Q: The target is a putative pterin-4-alpha-carbinolamine dehydratase from Bacillales.

Target sequence: MERLSDEQIEIELENLANWKLVDEKWIRRRYKFKDYLNGVEFVRKVAEYAEGKNHHPNIAIDYKVVTLKISSWEMRGLTDLDFEMAQHFDELYEEQEQ

Starting antibody Fv, each chain numbered sequentially: VH: QVQLQESGPGLVKPSETLSLTCTVSGGSVSSRKSFLGWIRQPPGKGLEWIGSIVAGRLTYYNPSLKSRVTISVDTSKNQFSLKMNSMTAADTAVYYCARNELPGGGGRGSYSRYSFEYWGQGTLVTVSS VL: QSALTQPPSVSGAPGQRVAISCTGSSANPGDYSYVHWYQQLPRTAPKLLIYGSRRRPSGVPDRFSGSQSGTSASLVITGLQPEDEADYFCQSYLLNQRALVFGTGTKVTVL

A: All structures and binding outcomes here are computer predictions, not measurements.

Q: The first variant combines heavy-chain S110K with light-chain D31Y and Y34T. In CDR-H3, Ser110 contacts the target's Gln87 and Glu91. In CDR-L1, Asp31 has no steady partner and Tyr34 hydrogen-bonds to target His88. What happens?

A: Predicted affinity rises sharply, making this the incumbent. Lys110 forms salt bridges with target Asp90 and Glu94, Tyr31 rests against target Met1, and Thr34 only grazes target Glu84. Adding a positive charge and removing a negative one plausibly suits this acidic surface, but no single substitution can take the credit.

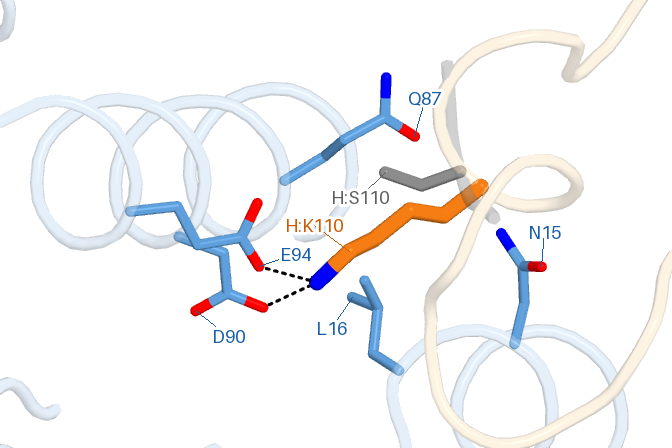
Heavy-chain S110K near target Gln87, Asp90 and Glu94, with the old binder overlaid on the new pose, the old side chain gray, the new orange and target residues blue. Here and below, any dashes link polar atoms that lie close in one sampled model; only those that persist from model to model count as bonds in the text.

Q: Next come heavy-chain R57L and L102N with light-chain Y31P. Arg57, in CDR-H2, pairs with target Glu7; Leu102, in CDR-H3, brushes target Asn15; Tyr31 lies against Met1.

A: The variant ranks lower than the incumbent. Asn102 settles against Asn15, but Leu57 has no steady contact and Pro31 hardly reaches Met1. The lost salt bridge or the lost ring could each be responsible.

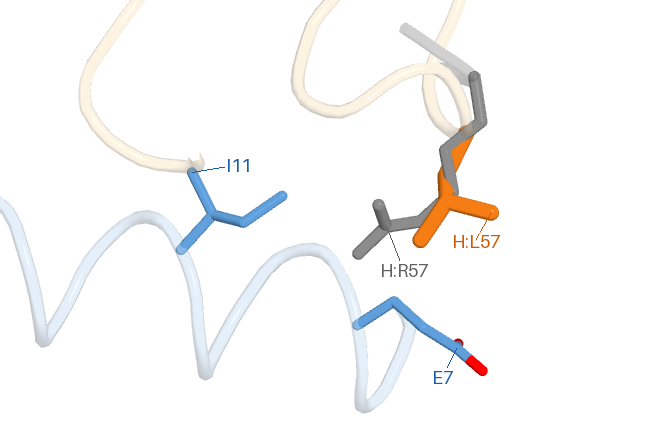
Heavy-chain R57L with target Glu7 and Ile11.

Q: What about light-chain R54K? This CDR-L2 arginine forms salt bridges with target Glu91 and Glu95.

A: Predicted affinity increases, and the variant becomes the incumbent. Lys54 keeps the positive charge but pairs only with Glu95, so the contacts do not explain the gain.

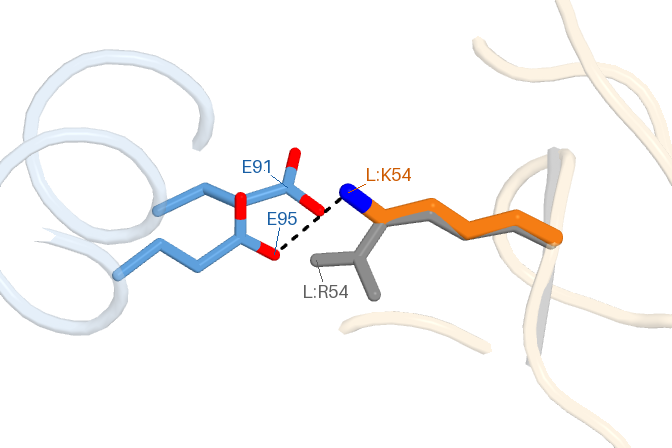
Light-chain R54K with target Glu91 and Glu95.

Q: Heavy-chain Tyr111, in CDR-H3, lies against target Gln87 and Glu91 and hydrogen-bonds to Glu94. How does Y111L fare?

A: It is expected to be a much weaker binder. Leu111 holds no steady contact, and heavy-chain Tyr60 loses its hydrogen bond to target Gln8. Leucine probably cannot replace the flat ring and hydroxyl along this helix.

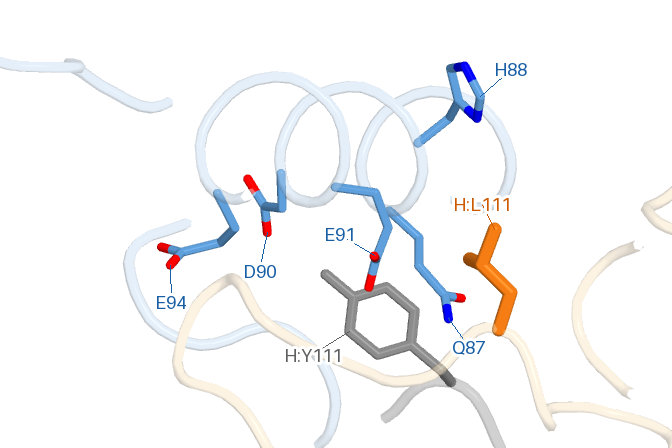
Heavy-chain Y111L with target Gln87, Glu91 and Glu94.

Q: And heavy-chain V29I, at a CDR-H1 valine with no lasting target contact?

A: The ranking is essentially unchanged. Ile29 also stays clear of the target, so its extra methyl group apparently has nothing to engage.

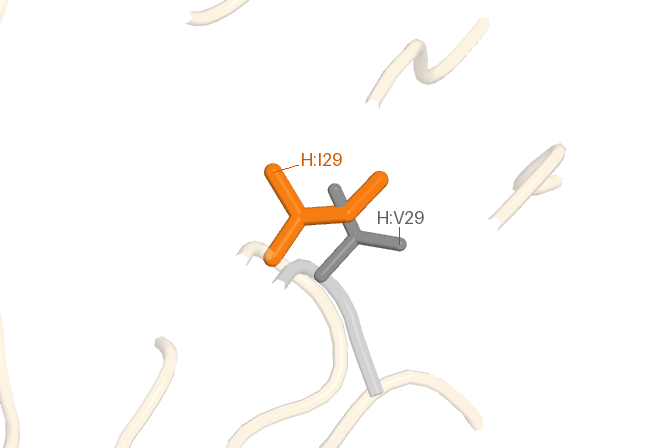
Heavy-chain V29I, with no target residue close enough to draw.

Q: Light-chain Tyr93, in CDR-L3, touches and hydrogen-bonds to target Asp80. What does Y93R do?

A: It ranks better and takes over as the incumbent. Arg93 makes a salt bridge with Asp80, and a charged partner likely suits that carboxylate more than a neutral hydroxyl does.

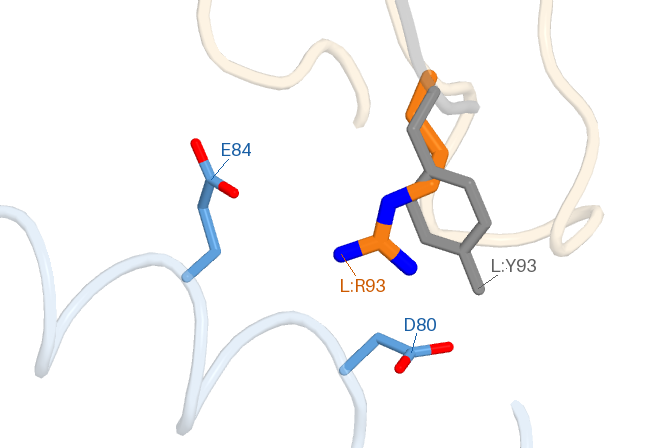
Light-chain Y93R with target Asp80 and Glu84.

Q: Heavy-chain K110E changes the lysine paired with target Asp90 and Glu94. What follows?

A: Predicted affinity falls. Glu110 makes a backbone hydrogen bond to target Gln87, but the salt bridges vanish and its negative charge sits near Asp90. That suggests this acidic patch prefers a positive partner.

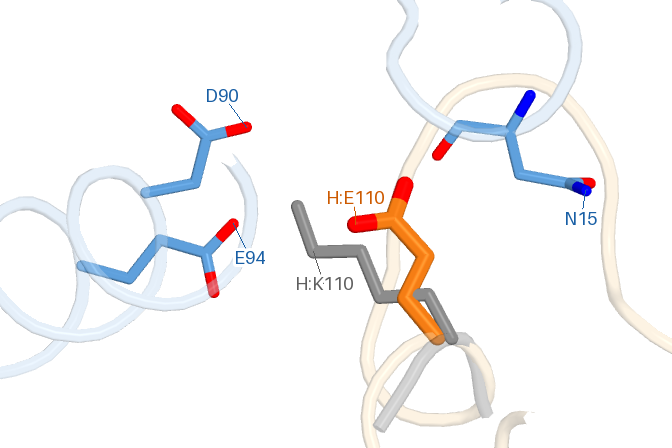
Heavy-chain K110E with target Asp90 and Glu94.

Q: How about heavy-chain L102F, where the leucine skims target Ile11 and Asn15?

A: It ranks about level with the incumbent. Phe102 only brushes Asn15, so the larger ring seems to find nothing to fill.

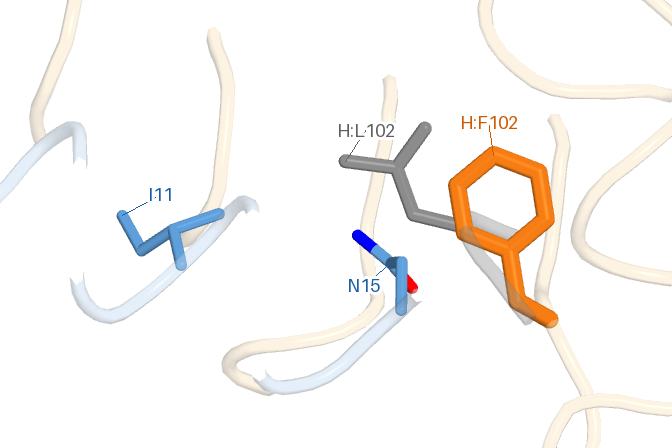
Heavy-chain L102F with target Ile11 and Asn15.

Q: Heavy-chain Gly104, in CDR-H3, just reaches target Glu14 and Asn15. What comes of G104K?

A: Predicted affinity holds steady. Lys104 finds no lasting partner, though heavy-chain Lys33 gains hydrogen bonds to those target residues. Extra positive charge alone does not appear to be enough.

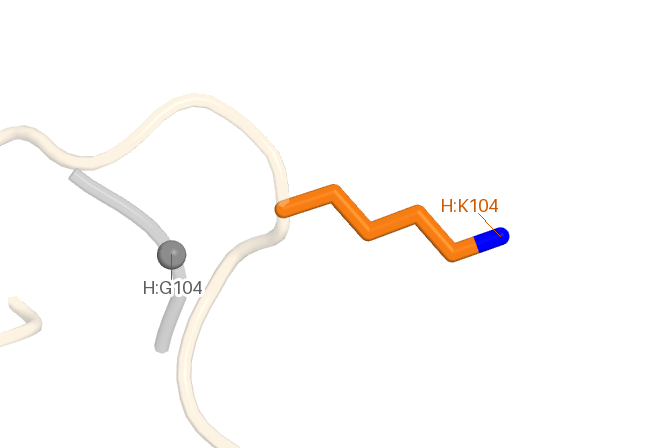
Heavy-chain G104K, with the old binder overlaid on the new pose and no target residue close enough to draw.

Q: Heavy-chain Arg32, in CDR-H1, forms salt bridges with target Glu10 and Glu14. What about R32H?

A: The variant ranks much the same. His32 leans on Glu14 and hydrogen-bonds to it, which may make up for the lost charge pairing.

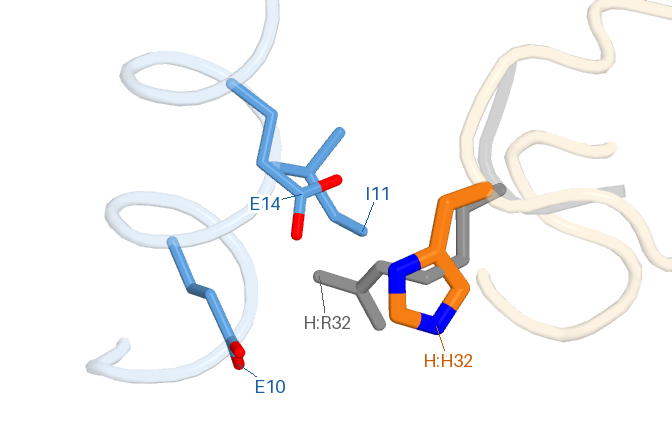
Heavy-chain R32H with target Glu10 and Glu14.

Q: Light-chain Y31W replaces the tyrosine resting on target Met1. How does it compare?

A: There is little change in predicted affinity. Trp31 also rests on Met1, so either aromatic ring seems to serve.

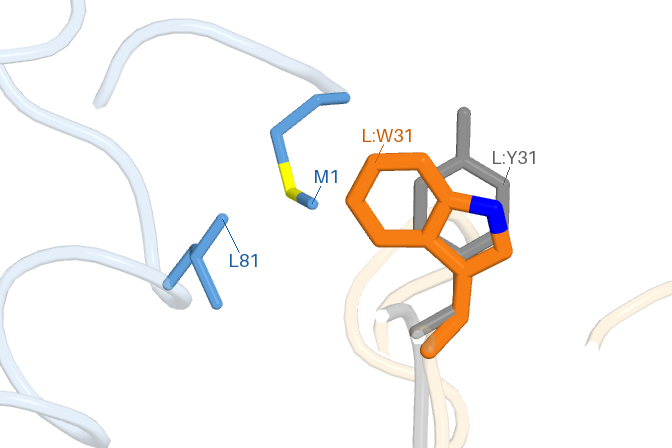
Light-chain Y31W with target Met1 and Leu81.

Q: What about heavy-chain Y111H? The tyrosine covers target Gln87 and Glu91, hydrogen-bonding to Glu94 and the Glu91 backbone.

A: Predicted affinity decreases. His111 makes only glancing contact with Gln87 and Glu91, and neighboring Lys110 loses its salt bridges. The smaller ring is probably too short to stand in for tyrosine.

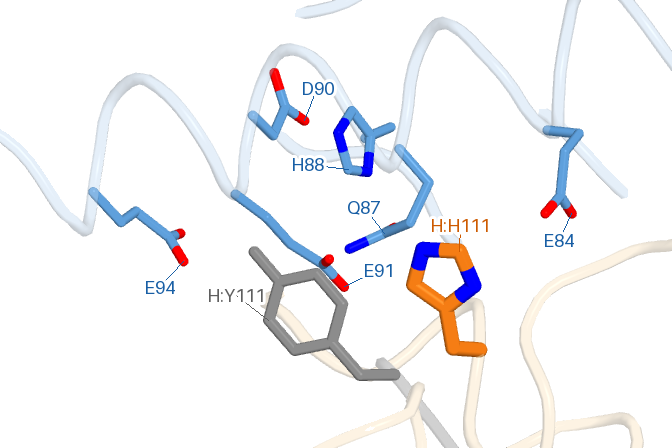
Heavy-chain Y111H with target Gln87, Glu91 and Glu94.

Q: Light-chain Gly52, in CDR-L2, lightly touches target Glu91. What does G52T bring?

A: It ranks worse. Thr52 touches Glu91 just as lightly, while heavy-chain Tyr111 loses its hydrogen bond to that residue's backbone. A branched side chain may disturb the nearby loops, though the contacts leave the cause unclear.

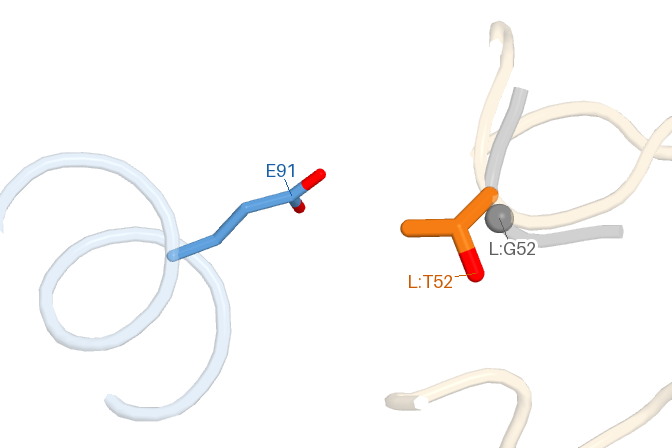
Light-chain G52T with target Glu91.

Q: Light-chain Arg98, in CDR-L3, has a salt bridge to target Asp80. And R98S?

A: The ranking hardly moves. Ser98 hydrogen-bonds to Asp80, and light-chain Arg93 now packs against that aspartate too, perhaps making another positive charge unnecessary.

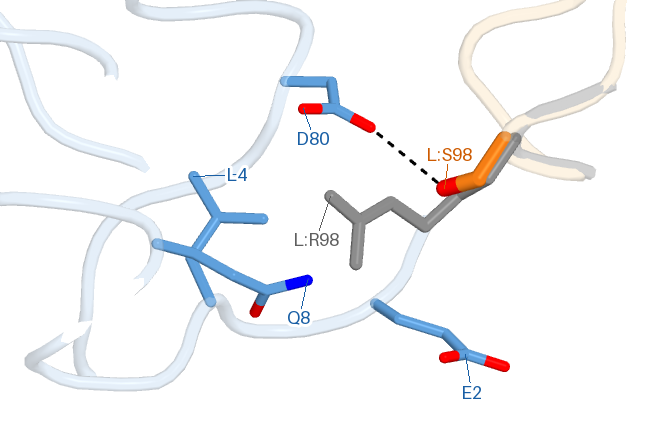
Light-chain R98S with target Glu2 and Asp80.

Q: In the same loop, light-chain Asn96 sits against target Met1. How does N96S do?

A: Predicted affinity stays about where it is. Ser96 scarcely reaches Met1, suggesting that the asparagine's contact contributes little.

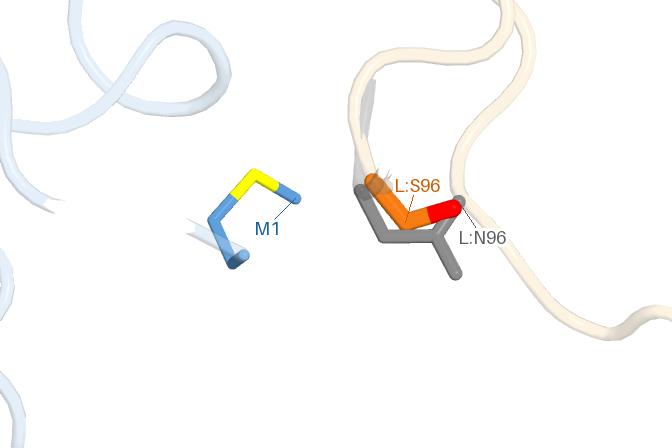
Light-chain N96S with target Met1.

Q: What of heavy-chain Y111R, replacing the tyrosine that contacts target Gln87, Glu91 and Glu94?

A: It is expected to be a weaker binder. Arg111 lies against Gln87 but forms no salt bridge, and heavy-chain Lys110 loses its own. With leucine and histidine also ranking lower, the site seems to need tyrosine's shape and hydroxyl.

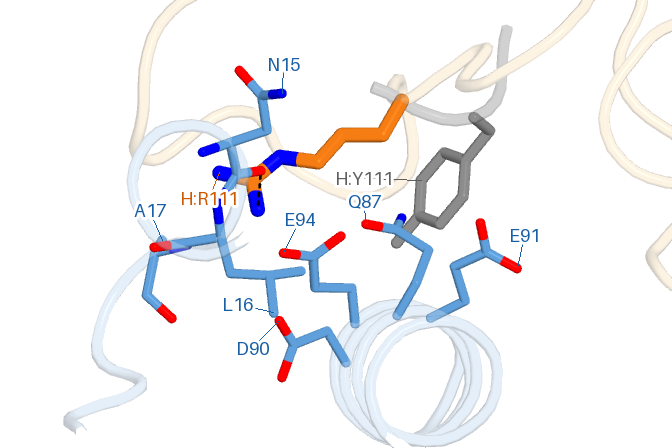
Heavy-chain Y111R with target Gln87, Glu91 and Glu94.

Q: Which design ranks highest overall?

A: The incumbent, carrying heavy-chain S110K and light-chain D31Y, Y34T, R54K and Y93R. It ranks far above the start, with a confidently predicted interface.

Its sequence: VH: QVQLQESGPGLVKPSETLSLTCTVSGGSVSSRKSFLGWIRQPPGKGLEWIGSIVAGRLTYYNPSLKSRVTISVDTSKNQFSLKMNSMTAADTAVYYCARNELPGGGGRGKYSRYSFEYWGQGTLVTVSS VL: QSALTQPPSVSGAPGQRVAISCTGSSANPGYYSTVHWYQQLPRTAPKLLIYGSKRRPSGVPDRFSGSQSGTSASLVITGLQPEDEADYFCQSRLLNQRALVFGTGTKVTVL

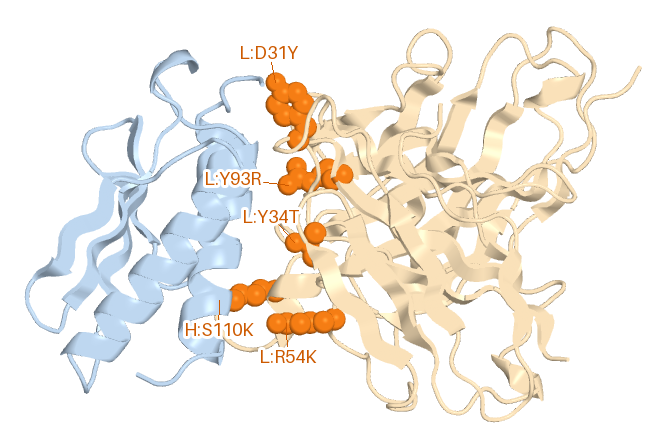
The whole final complex, target pale blue and binder pale orange, with side chains that differ from the start as orange spheres.

Q: What does this target want from a binder?

A: The predictions favor positive side chains placed to meet its helical carboxylates: heavy-chain Lys110 at target Asp90 and Glu94, light-chain Arg93 at Asp80, and light-chain Lys54 at Glu95. They also favor tyrosine at heavy-chain 111, spanning target Gln87, Glu91 and Glu94.

Heavy-chain Arg57 at target Glu7 and an aromatic light-chain 31 on Met1 look worth keeping, though they are only removed together. Heavy-chain Arg113 and light-chain Arg55 supply further salt bridges but are untested. Heavy-chain 29, 32, 102 and 104 and light-chain 96 and 98 tolerate the single substitutions tried, without gain.

The predictions argue against a negative charge at heavy-chain 110, threonine in place of light-chain Gly52, and replacing heavy-chain Tyr111, even with a positive residue.